# Nanobody mutations against an HTH cro/C1-type domain-containing protein

The nanobody covered a largely helical surface of its target, an HTH cro/C1-type domain-containing protein, where nonpolar side chains lay among glycines and a few charged residues. All structures and effects on binding described here are computed estimates, plausible but never measured.

Target sequence: MSPAENDDEFTGIHCRLDELLAERGMTLTELSGLVGVSIVNLSVLKNDRARAIRYSTLRAICDALGCEVGELLVLAPR

Starting nanobody: QVQLVESGGGLVQTGGSLRLSCAASGRTSSSYIAGWFRQAPGKEREFVSSINLNGDDTFYANSVKGRFTISRDNAKNTVYLQMNSLKAEDTAVYYCAAIVFQRRNGVPVGPALYWGQGTQVTVSS

Predicted starting complex, target first:
């Protein structure tokens, strides 16, 4: 399957990173340094533009935020 | 209540070494991620290094890779930053930061980011 489609289309998965960061009193920049994930990659994730995420990145984010994967990534309602 | 206390700062010559310590006091009962940030006069605070609970994931800012080493001793609730080959641009106040998970009366309290008071590192030429 060639990925020639529009890359800007919403995947149907929403990332609750903004909400979780606010609950923890943590900025995106602080998270970026503490988990070793670039601020660009976190911003892409935060804005629901990520097409993929490595399990190691997912684990690191969830460890830092004290959450389960399903609390971070949720299906968007239709 | 968690308190983070930095020590080991001071005045050192270019090319010299220092070891910073960050000791957590108070009763912490869960895993955490810890790290170091620094702030030079007139500049934004910047990330230096971090380490996860078991010590197997460490991260460094590009400006300190190969010169700084983060480590931890969980028995002492202490995180260390070994700083070698120090340069004038390393002069800053160094802050310890930690994400700490707590329980109060058996009820989980979500993680919170805690900061130390900072310790001055001055590198003279």
């Amino acid at each position: 399957m060639s990925p020639a489609e529009n890359d800007d289309e919403f995947t149907g998965i929403h990332c609750r990173l903004d909400e979780l960061l606010a609950e923890r009193g943590m900025t995106l920049t602080e998270l970026s340094g503490l988990v070793g994930v670039s601020i660009v990659n976190l911003s892409v994730l935060k804005n629901d533009r990520a097409r993929a995420i490595r399990y190691s990145t997912l684990r690191a984010i969830c460890d830092a935020l004290g959450c389960e994967v399903g609390e971070l990534l949720v299906l968007a309602p239709r | 209540q968690v308190q983070l206390v930095e020590s080991g700062g001071g005045l050192v010559q270019t090319g010299g070494s220092l070891r910073l310590s960050c000791a957590a006091s108070g009763r912490t009962s869960s895993s955490y991620i810890a790290g170091w940030f620094r702030q030079a006069p007139g500049k934004e605070r910047e990330f230096v290094s971090s380490i996860n609970l078991n010590g197997d994931d460490t991260f460094y800012a590009n400006s300190v890779k190969g010169r700084f080493t983060i480590s931890r001793d969980n028995a002492k609730n202490t995180v260390y930053l070994q700083m070698n080959s120090l340069k004038a641009e390393d002069t800053a106040v160094y802050y310890c930061a930690a994400i700490v998970f707590q329980r109060r009366n058996g009820v989980p309290v979500g993680p919170a980011l805690y900061w130390g008071q900072g310790t001055q590192v001055t590198v003279s030429s």

Numbering is sequential along each chain and follows no antibody scheme. The covered surface ran through target Arg24–Met26, Glu30, Gly33–Gly36 and Asp63–Gly66, with Gly25, Met26, Gly36 and Gly66 in loops and the rest in helices. Every mutation was made in the nanobody, on the best design so far, and was carried forward only where stated.

## Ile99Val

Ile99 in CDR3 rested against target Met26, Leu34 and Ala64. Shortening it to valine produced a predicted loss. The complex could not be modelled reliably, but removing a carbon may have left this nonpolar patch underfilled.

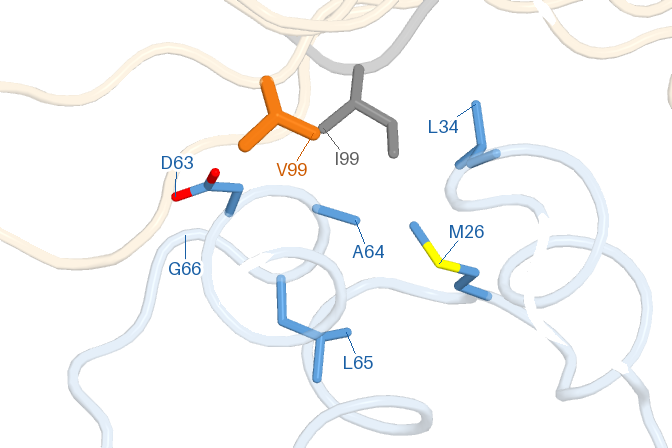
Ile99Val near target Met26, Leu34 and Ala64, with the old side chain gray, the new one orange and target residues blue. These views use one predicted model apiece and draw its polar contacts as dashes; the text goes by what most predictions agree on, which may be fewer bonds.

## Phe59Asp

Phe59 in CDR2 lay over target Val35 and Gly36. With aspartate in its place, predicted binding was much weaker. No dependable binding geometry emerged. A small, charged carboxylate was probably a poor substitute for a broad ring on a surface with no positive partner.

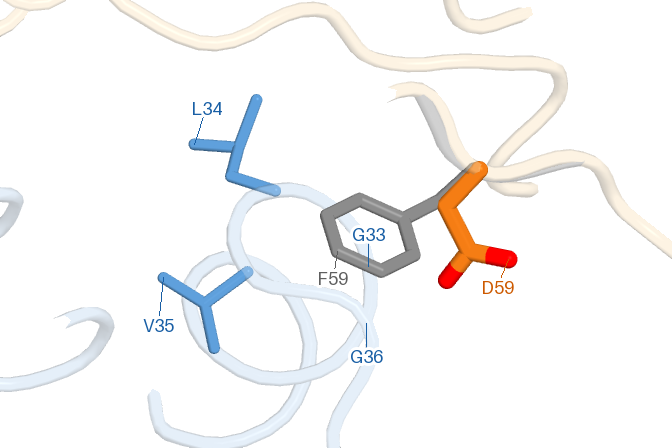
Phe59Asp, overlaid on the earlier design's pose, beside target Val35 and Gly36.

## Ile99Leu

Leucine, an isomer of isoleucine, replaced Ile99 against target Met26, Leu34 and Ala64. The mutation was expected to reduce affinity. Its contacts remained uncertain, but since the two residues are similar in size and hydrophobicity, the position of the branch likely mattered.

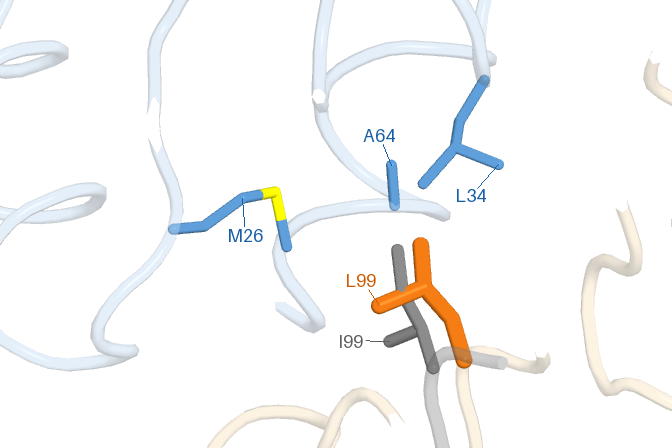
Ile99Leu among target Met26, Leu34 and Ala64.

## Leu113Glu

Leu113 in CDR3 touched target Met26 and Glu30. Glutamate here was predicted to be very harmful. The nanobody could not be placed with confidence; plausibly, the mutation both removed nonpolar cover from Met26 and brought a repelling charge close to Glu30.

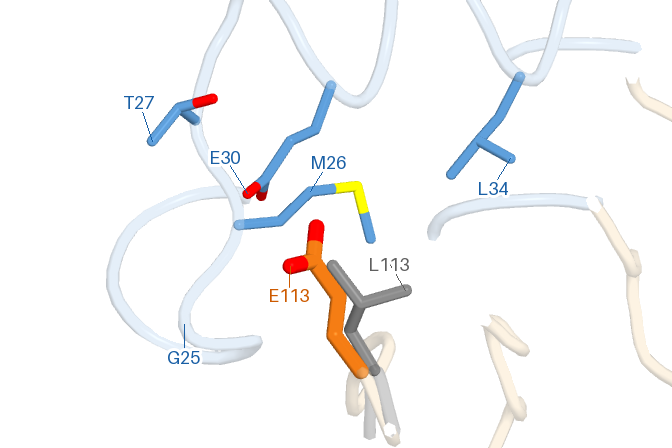
Leu113Glu, overlaid on the earlier design's pose, near target Met26 and Glu30.

## Ala112Arg

Ala112 in CDR3 only grazed target Arg24. Replacing it with arginine gave a predicted gain, and this became the best design so far. Arg112 formed a hydrogen bond to the backbone of target Glu23. The benefit probably came from a polar side chain long enough to reach a group that alanine could not.

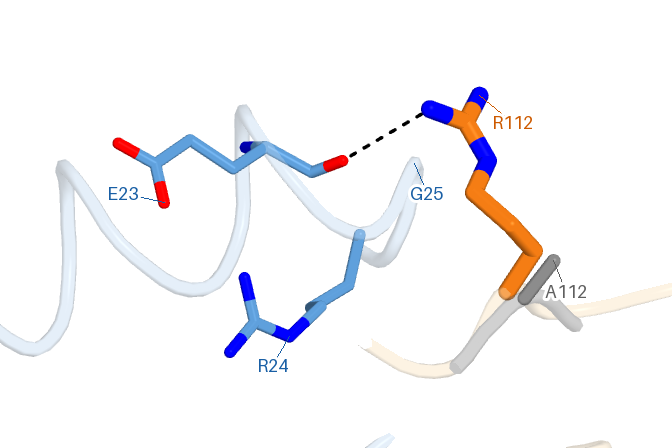
Ala112Arg beside target Glu23, Arg24 and Gly25.

## Ile33Phe

Ile33 in CDR1, which contacted target Leu34 and Ala64, was changed to phenylalanine. A large predicted loss followed. The modelled complex was too uncertain to assign contacts, leaving the cause unexplained.

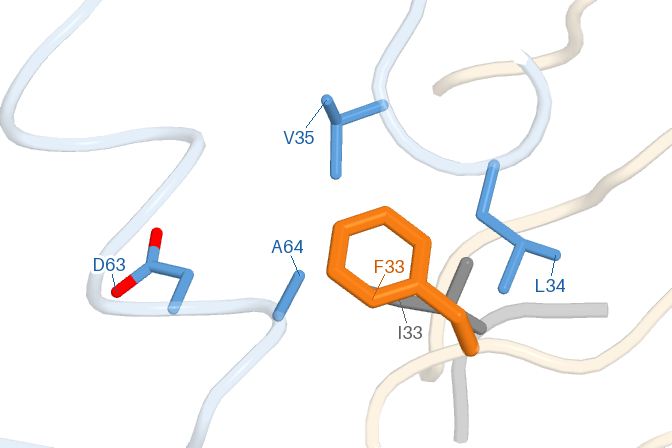
Ile33Phe near target Leu34, Val35 and Ala64.

## Ser50Thr

Ser50 in CDR2 hydrogen-bonded to the backbone of target Gly33 and Leu34 and sat against Leu34. Threonine was expected to reduce affinity sharply. No reliable arrangement was found. Because threonine retains a hydroxyl, its extra methyl group may have crowded this close approach to the target backbone.

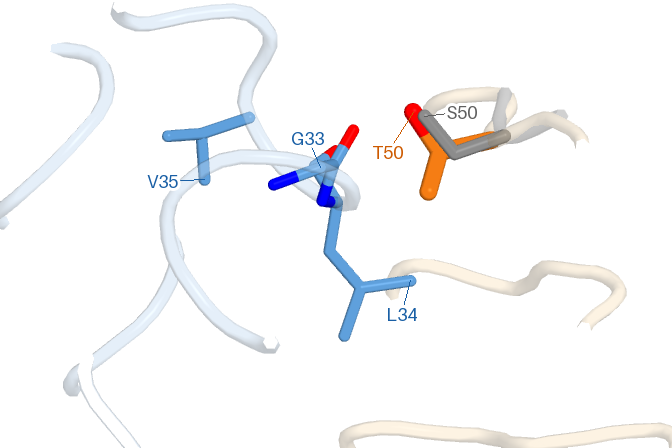
Ser50Thr, overlaid on the earlier design's pose, beside target Gly33 and Leu34.

## Arg112Gln

Arg112, hydrogen-bonded to the backbone of target Glu23, was exchanged for glutamine. Predicted binding was essentially unchanged, and arginine was retained. Gln112 made the same backbone bond and also leaned on target Arg24. This suggested that reach and hydrogen bonding mattered more here than positive charge.

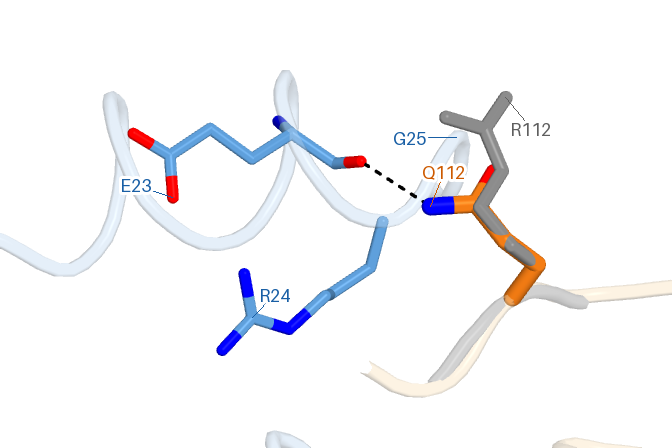
Arg112Gln next to target Glu23 and Arg24.

## Ser50Asn

Asparagine replaced Ser50, the hydrogen-bond partner of the target backbone at Gly33 and Leu34. Predicted binding became far weaker. The new contacts could not be established. An amide can donate hydrogen bonds, but it was probably too bulky for the space that serine occupied.

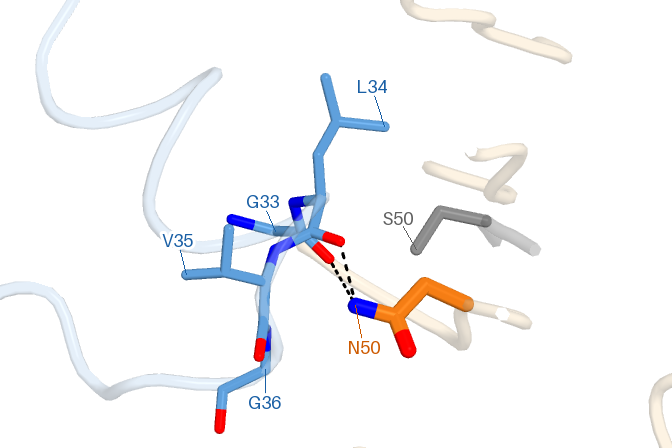
Ser50Asn beside target Gly33, Leu34 and Val35.

## Phe59Leu

The Phe59 ring, which covered target Val35 and Gly36, was replaced by leucine. This was predicted to be harmful, though less so than aspartate. Leu59 still touched Val35 but no longer reached Gly36, and nanobody Ser50 lost its hydrogen bond to target Gly33. A flat ring can lie close against a glycine, and may thereby have steadied the neighbouring CDR2 contacts.

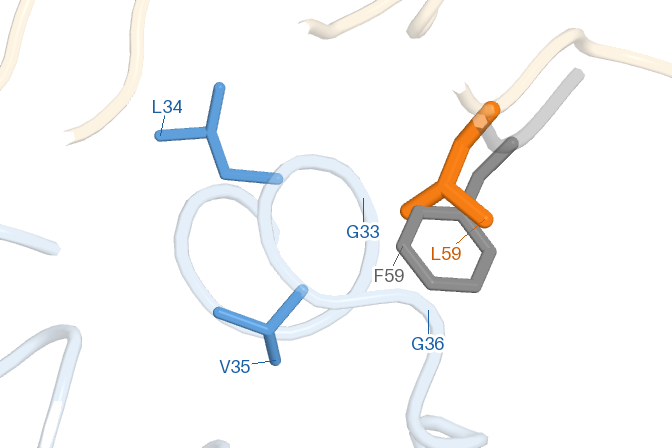
Phe59Leu near target Gly33, Val35 and Gly36.

## Ile99Leu with Arg112 present

Ile99, in contact with target Met26, Leu34 and Ala64, was again mutated to leucine, now in the design carrying Arg112. The result was a predicted loss. This time the contacts could be read: Leu99 kept Met26 and Ala64 but lost Leu34. Isoleucine's shape apparently let it span the patch more fully.

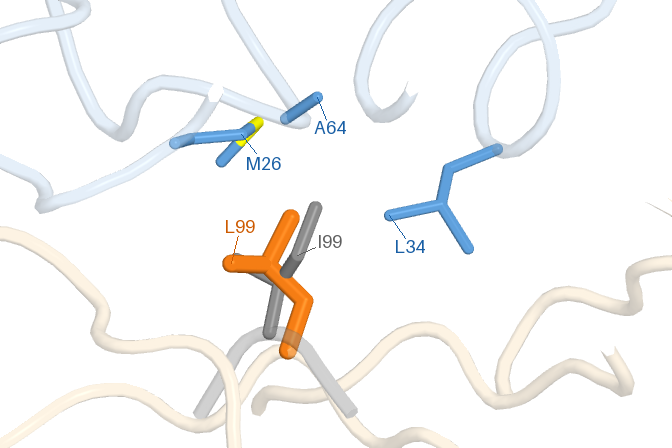
Ile99Leu with target Met26, Leu34 and Ala64.

## Pro111Lys

Pro111 in CDR3 nestled against target Arg24, Leu65 and Gly66. Lysine at this position was expected to reduce affinity greatly. The complex had no trustworthy model. A long, positive side chain may have been hard to fit here, particularly near the like charge of Arg24.

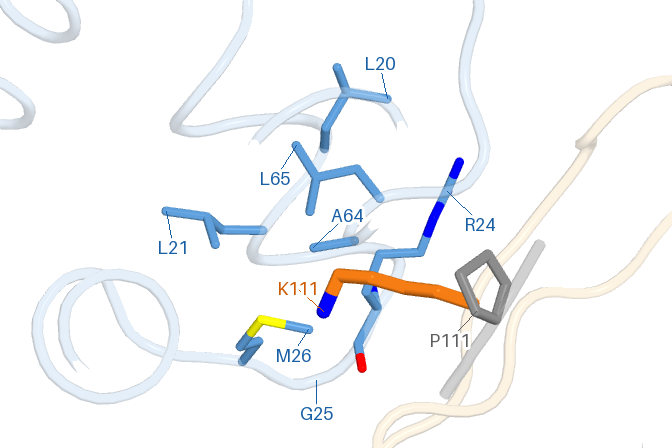
Pro111Lys, overlaid on the earlier design's pose, near target Arg24, Met26 and Leu65.

## Ile33Tyr

Tyrosine was substituted for Ile33, next to target Leu34 and Ala64. The mutation was predicted to be harmless but offered no clear gain, so isoleucine stayed. Tyr33 preserved those contacts and added target Val35. An aromatic ring could evidently fit, and the contacts did not explain why phenylalanine had fared so much worse.

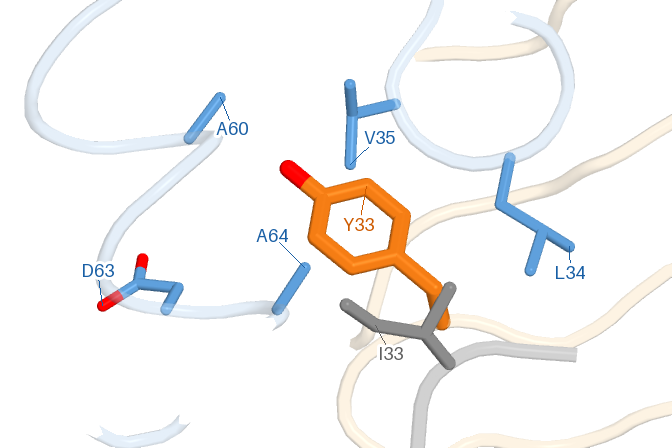
Ile33Tyr near target Leu34, Val35 and Ala64.

## Pro111Ser

Pro111, lying against target Arg24, Leu65 and Gly66, was mutated to serine. Predicted binding was stronger, and Ser111 joined Arg112 in the best design so far.

Ser111 stayed against Leu65, hydrogen-bonded to the backbone of target Ala64 and Leu65, and formed a backbone-to-backbone bond with Leu65. Nanobody Gly110 also gained a backbone-to-backbone bond with target Gly66. Serine offers a hydroxyl and a backbone NH, both absent from proline, which likely allowed the loop to pair with the end of this target helix.

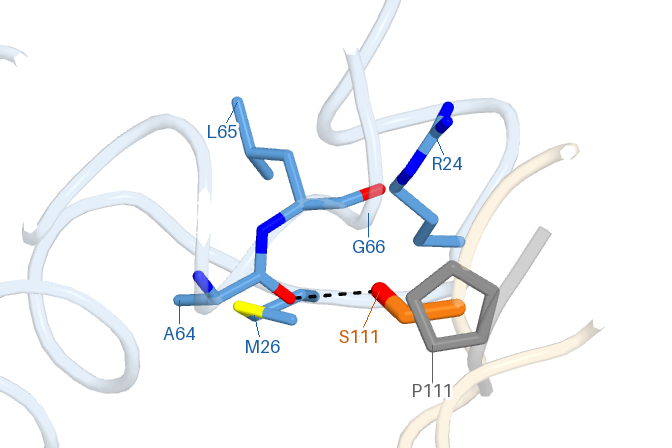
Pro111Ser beside target Ala64, Leu65 and Gly66.

## Ser50Val

Ser50, with its hydrogen bonds to the backbone of target Gly33 and Leu34, was changed to valine. The predicted loss was large. The binding geometry was again unresolved. Valine lacks a hydroxyl and, like threonine and asparagine, is larger than serine, consistent with a tight site that suited a very small donor.

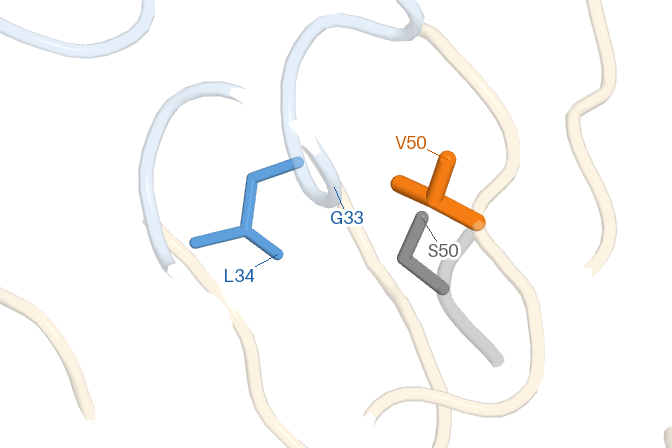
Ser50Val beside target Gly33 and Leu34.

## Ser111Val

Valine replaced Ser111, which was hydrogen-bonded to the backbone of target Ala64 and Leu65. This was predicted to be strongly harmful. Val111 touched target Leu65 and Gly66, but the serine's hydrogen bonds disappeared, as did the bond between nanobody Gly110 and Gly66. Valine also has a backbone NH, so serine's advantage probably depended on its hydroxyl and small size as well.

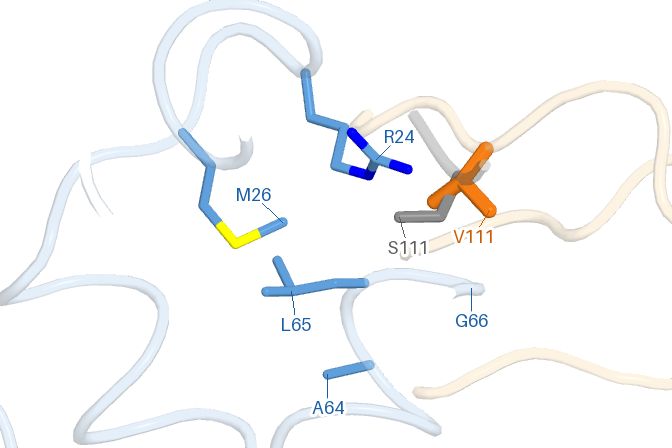
Ser111Val near target Ala64, Leu65 and Gly66.

## Pro108Ile

Pro108 in CDR3 had no consistent contact with the target. Isoleucine was expected to enhance affinity and was carried forward. Ile108 settled against target Gly66, while nanobody Ile33 lost contact with target Ala64. The new nonpolar contact may have outweighed that loss, although removing proline could also have let the loop adjust.

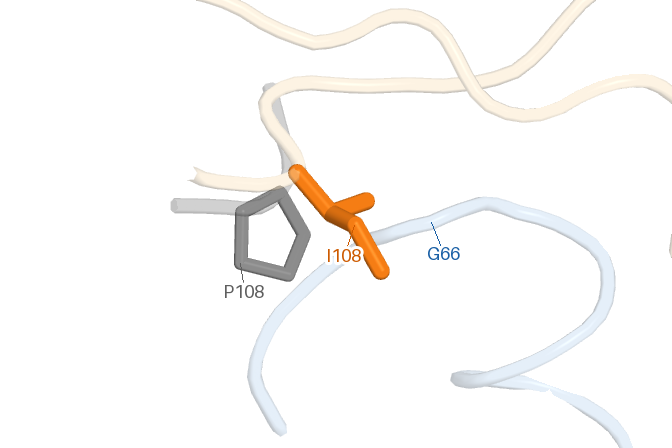
Pro108Ile next to target Gly66.

## The final design

The best design overall combined Ala112Arg, Pro111Ser and Pro108Ile, all in CDR3. Its predicted binding was much stronger than that of the starting nanobody, and its interface was modelled with confidence.

Final nanobody: QVQLVESGGGLVQTGGSLRLSCAASGRTSSSYIAGWFRQAPGKEREFVSSINLNGDDTFYANSVKGRFTISRDNAKNTVYLQMNSLKAEDTAVYYCAAIVFQRRNGVIVGSRLYWGQGTQVTVSS

In this complex, nanobody Tyr32 hydrogen-bonded to target Asp63, and Leu113 made a backbone-to-backbone bond with target Arg24. The earlier bond from Arg112 to target Glu23 was no longer among the contacts, so its lasting role was uncertain.

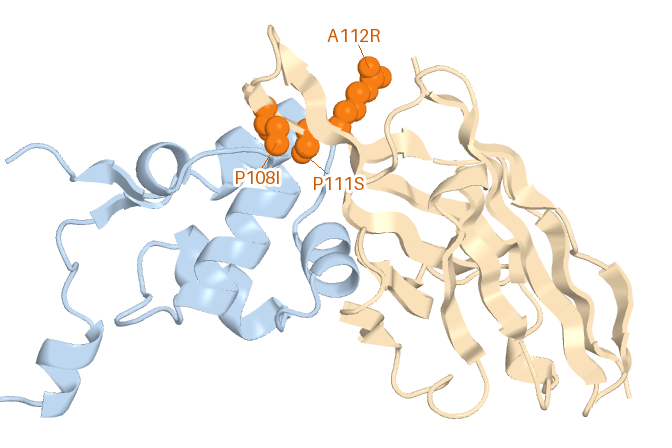
The final complex, with the target pale blue, the nanobody pale orange and the side chains that differ from the start as orange spheres.

## What the target wants from a binder

The predictions favored closely fitted nonpolar side chains over target Met26, Leu34 and Ala64, supplied by nanobody Ile99, Leu113 and Ile33, with tyrosine also tolerated at 33. They preferred the flat ring of Phe59 over target Val35 and Gly36, and isoleucine at 108 against target Gly66. Nanobody Phe37, Phe47, Phe101, Trp115 and Arg45, which formed a salt bridge with target Glu30, also contributed contacts but were never varied.

Where the target offered backbone groups, the predictions favored small hydrogen-bond donors: Ser50 for target Gly33 and Leu34, and Ser111 for target Ala64 and Leu65. At nanobody position 112, a long polar residue, either arginine or glutamine, was preferred.

They disfavored larger replacements for either serine, negative charge at 59 or 113, leucine at 59 and phenylalanine at 33. Even valine or leucine in place of Ile99 was predicted to weaken binding, suggesting that this surface selected for shape as well as hydrophobicity.